# Nanobody mutations at the surface of a bacteriocin immunity protein

The target is a bacteriocin immunity protein: MVNKTEVVNTMQALVSELQKNHAQSETTSYVSETLQKLKKSDGVAFTGSLQLFFNQANIVKISDNIQLNKEEKTLWRKLFAFNSLGNNLWGASL

The starting binder is a nanobody, numbered sequentially along its chain: QLQLVESGGGLVQAGGSLRLSCTASGFTLTMGWFRQGPGKEREFVASITRFSGTTYYADSVKGRFTISRDNAKNTLYLQMNSLKSEDTAVYYCATPRRRRDDLESEEDFDYWGKGTRVTVSS

The predicted pose of the binder on its target:
């Protein structure tokens, strides 16, 4: 299954980079709120919150019309790789 | 495509209150209210962002109108208090396709509802 510590650390790094370059963006607010929810959750609640993020995050970024720099793109891809590495997040929880 | 449907308009006495609603058929980031009075150009009323909840108001409505949203219901609200005859207008719900720098200009909003009529009698 997905390693919570690795997900949270990756998302924290992404939030830190977004706050440097896009502090006022809706994308930064969204990822920051998601990070807080993930930190406070476990099991099915964690998996569900993470899957919602994977389903929604790109629409948020596109609608917000922000351009990620190289570091942010690397962290974004690393974060989404968790969706690809294990069995479907929904298969373990839903 | 994305559809916006306003409701809640009607006839109300000066000094009264109305609450407008707008339901979106899909994901929206920023949503706003505009209005067009008789013989006037359409003007900005208020807007609100989805996640930060930041609000913007035209000076003419500050302190009297409150914008809010319920993201679970995809619904935008405008609580209008202390209504005046000059608030008589068709009120439109709107949202941009993509975020732009000026979220108070109608040019930056791409999707529009059909409007709901508000008439304030003296």
């Amino acid at each position: 299954m997905v390693n919570k510590t690795e997900v949270v650390n990756t998302m924290q790094a992404l939030v830190s980079e977004l706050q440097k370059n896009h502090a006022q963006s809706e994308t930064t607010s969204y990822v920051s709120e998601t990070l807080q929810k993930l930190k406070k959750s476990d099991g099915v609640a964690f998996t569900g919150s993470l899957q919602l993020f994977f389903n929604q995050a790109n629409i948020v970024k596109i609608s917000d019309n922000i351009q990620l720099n190289k570091e942010e793109k690397t962290l974004w891809r690393k974060l989404f790789a968790f969706n690809s590495l294990g069995n479907n997040l929904w298969g373990a929880s839903l | 495509q994305l559809q916006l449907v306003e409701s809640g308009g009607g006839l109300v006495q000066a000094g009264g209150s109305l609450r407008l609603s707008c339901t979106a058929s899909g994901f929206t980031l920023t949503m706003g209210w505009f209005r067009q009075g008789p013989g006037k150009e359409r003007e900005f009323v208020a807007s609100i962002t989805r996640f930060s909840g930041t609000t913007y108001y035209a000076d003419s409505v500050k302190g009297r109108f409150t914008i809010s949203r319920d993201n679970a219901k995809n619904t935008l609200y405008l609580q209008m208090n202390s209504l005046k005859s000059e608030d008589t207008a068709v009120y439109y719900c709107a949202t941009p396709r993509r975020r732009r720098d000026d979220l108070e200009s109608e040019e930056d909003f791409d999707y529009w509802g059909k409007g709901t009529r508000v008439t304030v009698s003296s």

All structures and binding outcomes here are computed predictions, not measurements.

## The surface around target Glu26 and Asn65

Binder Thr49 hydrogen-bonds to target Glu26 and rests against it. Binder Phe51 has a backbone hydrogen bond to Glu26 and touches target Glu26, Tyr30 and Val60. Is Thr49Arg + Phe51Tyr predicted to bind worse than the starting design?

No, better, and it becomes the running best. Arg49 still touches Glu26 without the hydrogen bond, while Tyr51 keeps the old contacts and adds target Ser29. A positive charge near the glutamate and a slightly longer aromatic side chain could both help, but their effects cannot be separated.

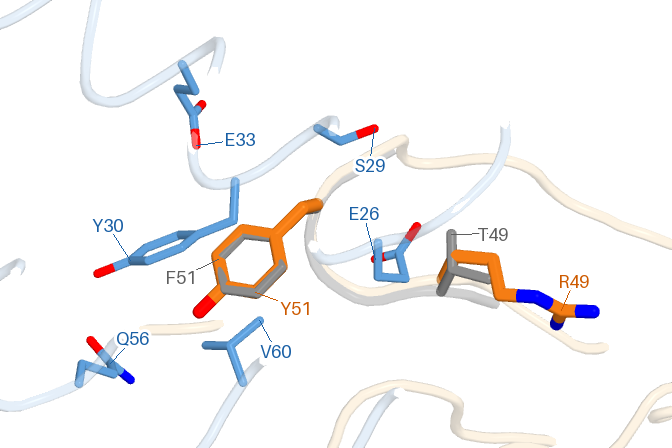
Thr49Arg + Phe51Tyr near target Glu26, Ser29, Tyr30 and Val60, with old side chains gray, new ones orange and target residues blue. The close-ups each come from a single predicted structure, whose polar contacts are dashed; some don't hold up in repeat predictions, and the text doesn't count them.

Binder Thr30 has no steady target contact, while binder Arg98 touches and hydrogen-bonds to target Asn65. Does predicted binding go down after Thr30Pro + Arg98Val?

Yes, sharply. The variant has no reliable modeled placement, so its contacts are unknown. Proline may distort its loop, and valine cannot form arginine's side-chain hydrogen bonds, so either mutation could contribute.

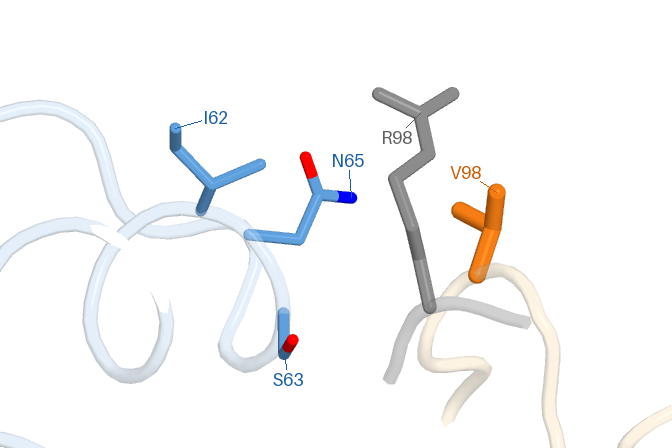
Arg98Val, overlaid on the earlier design's pose, near target Ile62, Ser63 and Asn65.

## Target Gln24 and the Tyr30 patch

Binder Thr54 makes no lasting contact with the target. Does Thr54Arg strengthen predicted binding?

Yes, greatly, and Arg54 joins Arg49 and Tyr51 in the running best. It hydrogen-bonds to the backbone of target Gln24, probably because its long side chain spans a gap that threonine cannot.

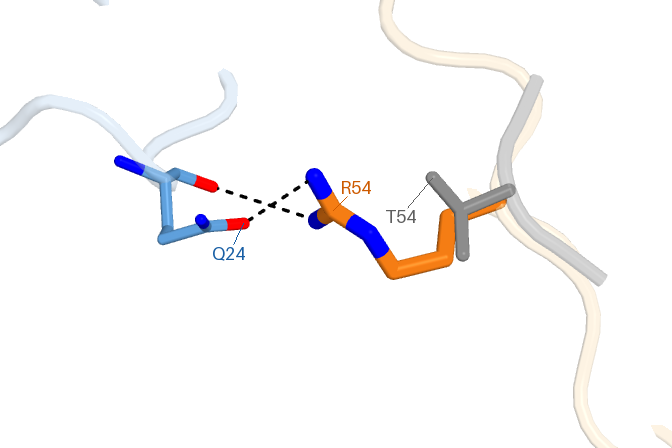
Thr54Arg beside target Gln24.

Binder Tyr51 lies against target Glu26, Ser29, Tyr30 and Val60, with a backbone hydrogen bond to Glu26. Is Tyr51Trp expected to keep, gain or lose binding?

It is likely to lose a great deal, so Tyr51 stays. The variant cannot be placed on the target with confidence. Tryptophan's double ring may be too bulky for a site that accommodates phenylalanine or tyrosine.

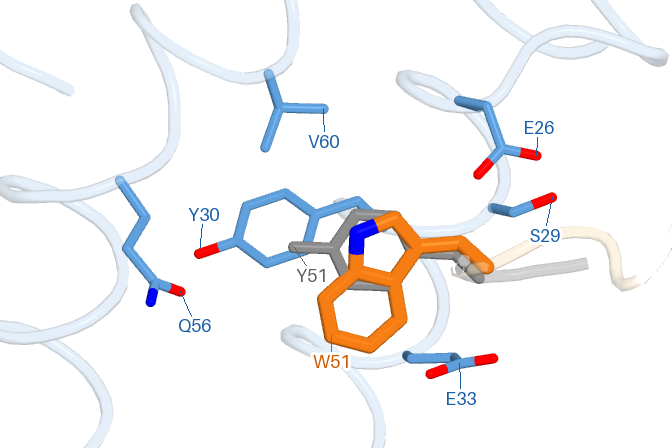
Tyr51Trp among target Glu26, Ser29, Tyr30 and Val60.

## The stretch from target Ser63 to Asn65

Binder Arg98 touches target Asn65. Binder Arg99 lies against target Asp64, forming a salt bridge and a hydrogen bond to its backbone, while its own backbone bonds to target Ser63 and Asn65. Would Arg98Lys + Arg99Lys be a step backward?

Yes, predicted binding worsens, and both arginines stay. Lys98 still touches Asn65, but Lys99 keeps only the Ser63 bond and the packing against Asp64. Charge alone seems insufficient, perhaps because arginine's branched guanidinium group can engage more partners than lysine's amine.

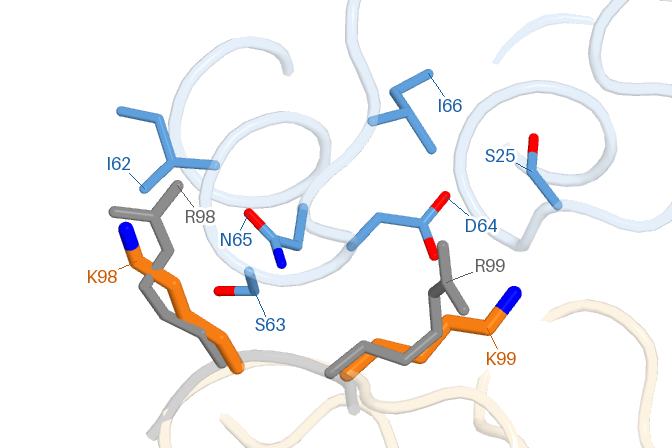
Arg98Lys + Arg99Lys near target Ser63, Asp64 and Asn65.

Binder Arg54 bonds to the backbone of target Gln24, and binder Arg99 engages target Ser63, Asp64 and Asn65. Is Arg54Ser + Arg99His predicted to bind worse than the running best?

Yes, worse. Ser54 makes no steady contact. His99 keeps the bonds to Ser63 and Asn65 and still touches Asp64, but loses the salt bridge and hydrogen bond there. Shorter reach and lost charge could matter at either position.

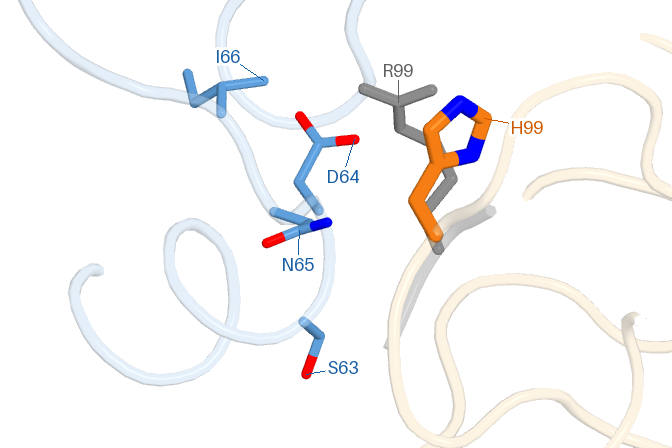
Arg99His beside target Ser63, Asp64, Asn65 and Ile66.

The backbone of binder Arg50 hydrogen-bonds to target Glu26, and binder Arg98 rests against target Asn65. Does predicted binding fall after Arg50Tyr + Arg98Val?

Yes, steeply, and no dependable model of the complex emerges. Removing two positive charges near an acidic surface may be costly, but there are no contacts to confirm this.

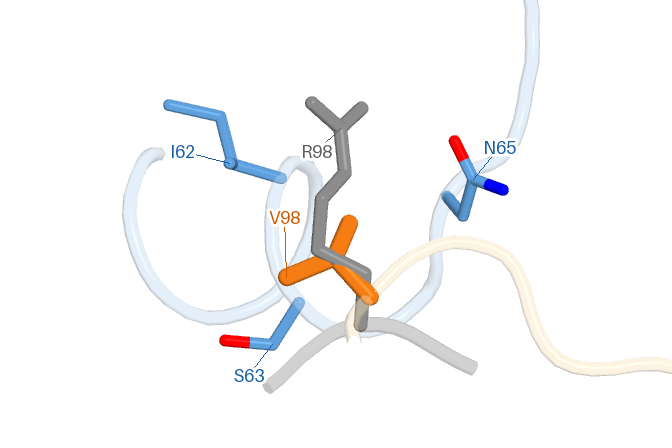
Arg98Val near target Ile62, Ser63 and Asn65, with the variant superimposed on the earlier design's pose.

## The binder residues around target Glu26

Binder Arg49 lies against target Glu26. Does Arg49Lys strengthen predicted binding?

No, it becomes much weaker, so Arg49 stays. Lys49 also touches Glu26, and the contacts do not explain the loss. Since both residues are positive, arginine's shape or extra reach may matter.

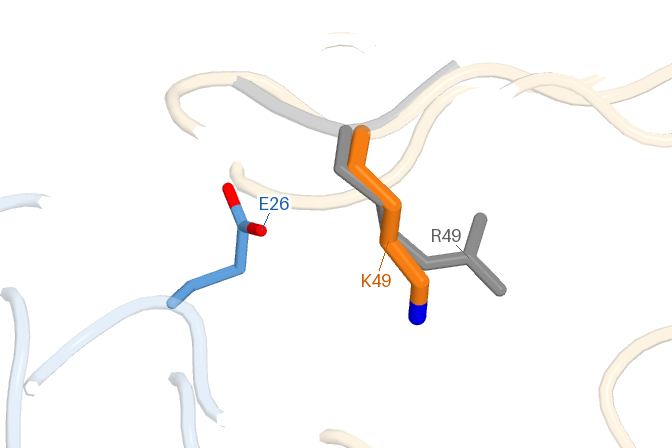
Arg49Lys beside target Glu26.

Binder Arg49 touches target Glu26, while binder Arg54 bonds to the backbone of target Gln24. Is Arg49Tyr + Arg54Thr expected to keep, gain or lose binding?

It is likely to lose heavily. Tyr49 still touches Glu26, but Thr54 has no steady contact, and binder Arg99 loses its bond to the backbone of target Asp64. Undoing the large gain from Thr54Arg could account for the drop, leaving tyrosine's share unclear.

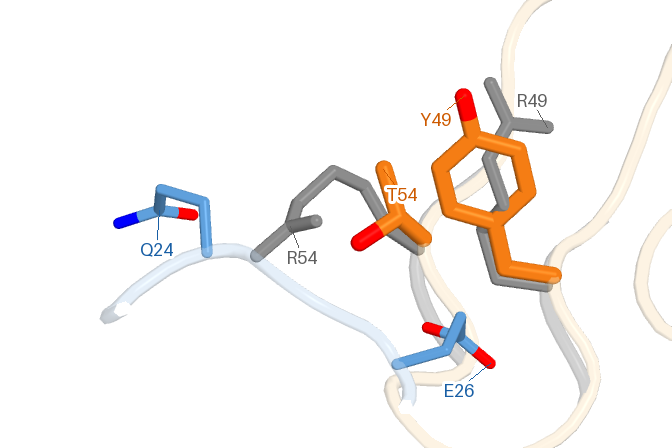
Arg49Tyr + Arg54Thr near target Gln24 and Glu26.

Binder Ser52 hydrogen-bonds to target Glu26 through both backbone and side chain. Would Ser52Thr set the binder back?

No, predicted binding stays about level, and the running best keeps Ser52. Thr52 preserves both bonds and adds packing against Glu26, while binder Tyr51 loses touch with target Ser29. The hydroxyl shared by serine and threonine probably does the useful work.

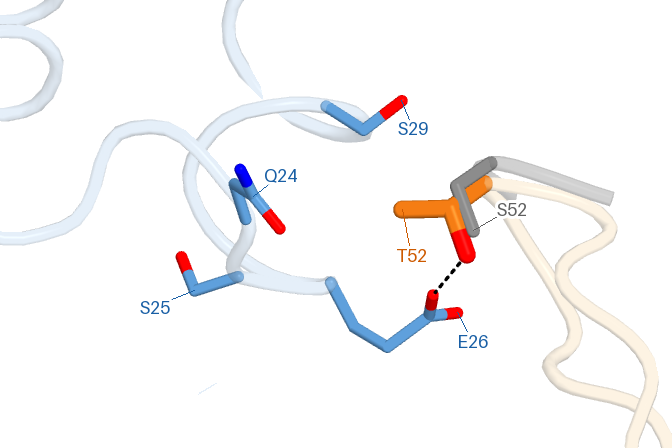
Ser52Thr near target Gln24, Ser25, Glu26 and Ser29.

Binder Leu29 nestles against target Glu26, Ser63 and Asp64, and binder Ser52 hydrogen-bonds to Glu26. Is Leu29Ala + Ser52Thr predicted to bind worse than the running best?

Yes, far worse, with no trustworthy placement on the target. Because Ser52Thr alone changes little, Leu29Ala is the likely cause. Leucine bridges the Glu26 and Asp64 sides of the site, and alanine's methyl group would probably leave a gap.

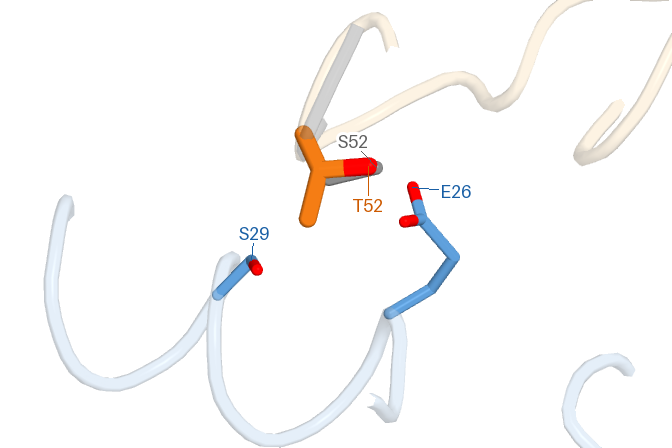
Ser52Thr, overlaid on the earlier design's pose, beside target Glu26 and Ser29.

## The aromatic contacts at target Val60

Binder Phe27 rests on target Ile59 and Val60. Binder Tyr51 touches target Glu26, Ser29, Tyr30 and Val60, and its backbone bonds to Glu26. Does predicted binding go down after Phe27Tyr + Tyr51His?

Yes, a long way. Tyr27 keeps the old contacts and His51 loses only Ser29, but binder Arg99 loses hydrogen bonds to target Asn65 and the Asp64 backbone. More polar rings may suit this partly hydrophobic surface poorly, though the step isolates neither mutation.

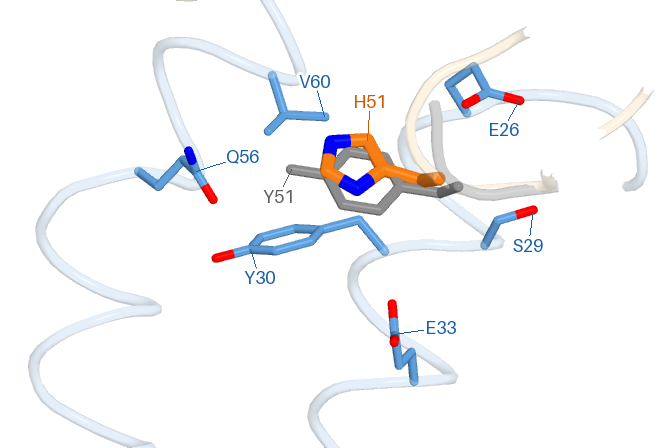
Tyr51His among target Glu26, Ser29, Tyr30 and Val60.

## Target Gln24 and the binder's arginines

Binder Arg54 hydrogen-bonds to the backbone of target Gln24. Does Arg54Asn strengthen predicted binding?

No, it weakens, and Arg54 stays. Asn54 only grazes Gln24. Asparagine can donate hydrogen bonds, but it is probably too short to make this one.

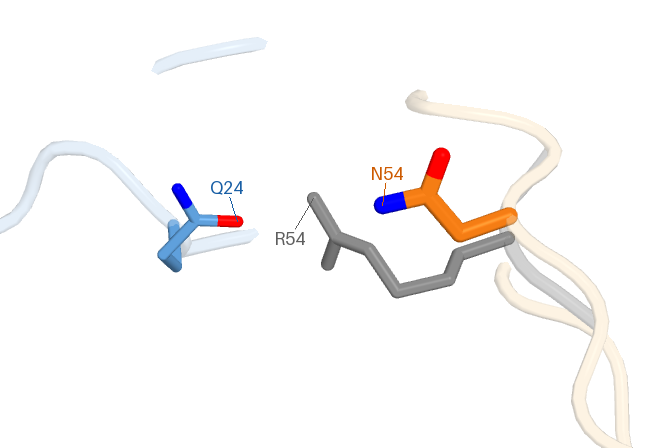
Arg54Asn beside target Gln24.

Binder Arg49 meets target Glu26, and binder Arg54 bonds to the backbone of target Gln24. Is Arg49Tyr + Arg54Tyr expected to keep, gain or lose binding?

A large loss is likely. Tyr49 touches Glu26 and Tyr54 hydrogen-bonds to Gln24, though no longer to its backbone. Binder Arg99 also loses its bond to the backbone of target Asp64. The missing charges or the stiffer rings could be responsible, at either position.

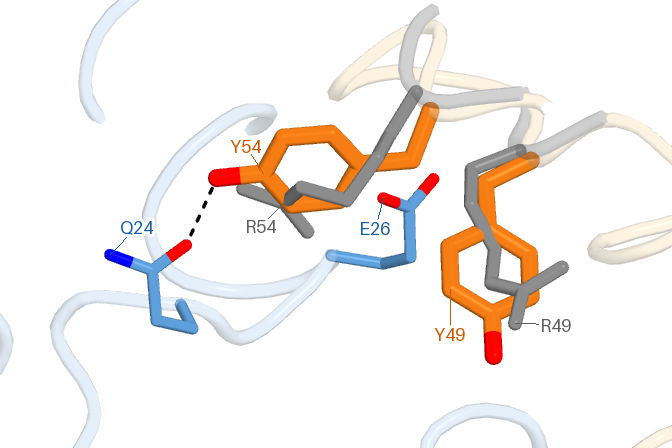
Arg49Tyr + Arg54Tyr near target Gln24 and Glu26.

Binder Arg54 reaches the backbone of target Gln24, while binder Arg98 leans on target Asn65. Would Arg54Ile + Arg98Val be a step backward?

Yes, predicted binding worsens. Ile54 has no steady contact, and Val98 only brushes target Ile62, Ser63 and Asn65. Both nonpolar side chains seem too short for these polar partners. This variant can still be placed on the target, which suggests that Arg98Val alone does not explain the larger losses seen with Thr30Pro or Arg50Tyr.

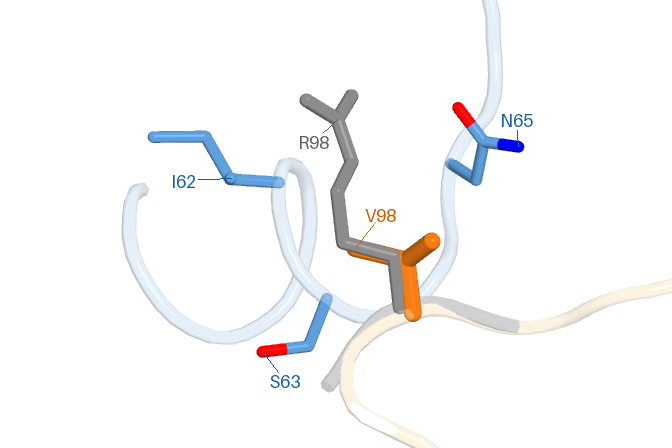
Arg98Val near target Ile62, Ser63 and Asn65.

Binder Arg49 sits against target Glu26, and binder Arg54 bonds to the backbone of target Gln24. Is Arg49Lys + Arg54Lys predicted to bind worse than the running best?

Yes, far worse. Lys49 still touches Glu26, and Lys54 bonds to Gln24 but not to its backbone. Binder Arg99 loses its backbone bond to target Asn65. Arg49Lys already causes a large drop alone, so this step says little about Lys54.

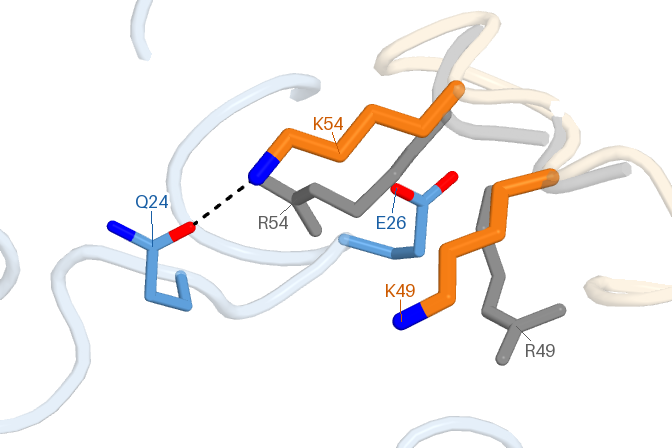
Arg49Lys + Arg54Lys near target Gln24 and Glu26.

## Target Ile59, Val60 and Glu26

Binder Phe27 covers target Ile59 and Val60, and the backbone of binder Arg50 bonds to target Glu26. Does predicted binding drop after Phe27His + Arg50Phe?

Yes, severely, and the binder's position becomes uncertain. Histidine may be too polar for the hydrophobic pair, and phenylalanine removes a positive charge near Glu26. Neither explanation can be singled out.

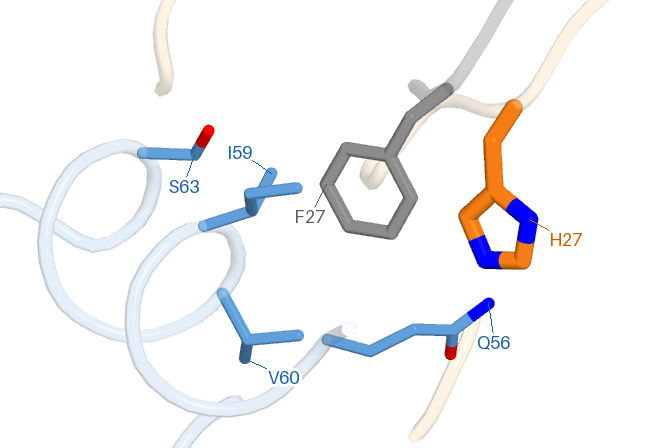
Phe27His, overlaid on the earlier design's pose, near target Gln56, Ile59, Val60 and Ser63.

## The whole interface

The best design overall carries Thr49Arg + Phe51Tyr + Thr54Arg. It is predicted to bind far better than the start, with moderate confidence in the modeled interface.

Its sequence is: QLQLVESGGGLVQAGGSLRLSCTASGFTLTMGWFRQGPGKEREFVASIRRYSGRTYYADSVKGRFTISRDNAKNTLYLQMNSLKSEDTAVYYCATPRRRRDDLESEEDFDYWGKGTRVTVSS

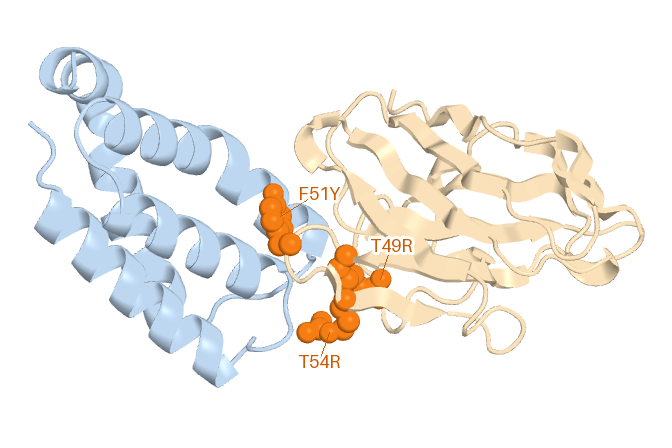
The final complex, with the target pale blue, the binder pale orange and the side chains that differ from the start as orange spheres.

Around target Gln24 and Glu26, the predictions favor arginine at binder positions 49 and 54, the first lying against Glu26 and the second reaching the Gln24 backbone. Binder positions 50 to 52 hold Glu26 through backbone hydrogen bonds, and either serine or threonine supplies the hydroxyl at 52. At target Ser63 to Asn65, the predictions favor binder Arg99, with its salt bridge to Asp64, beside Arg98. The case for these two, as for binder Arg50 and Phe27, rests on paired mutations.

For packing, the models prefer binder Phe27 on target Ile59 and Val60, binder Leu29 between target Glu26 and Asp64, and binder Tyr51 against target Ser29, Tyr30 and Val60. They disfavor tryptophan at binder position 51, short side chains at 54 and, most likely, alanine at 29. They also warn against treating lysine as a substitute for arginine, most clearly at 49, where the same charge comes with much weaker predicted binding.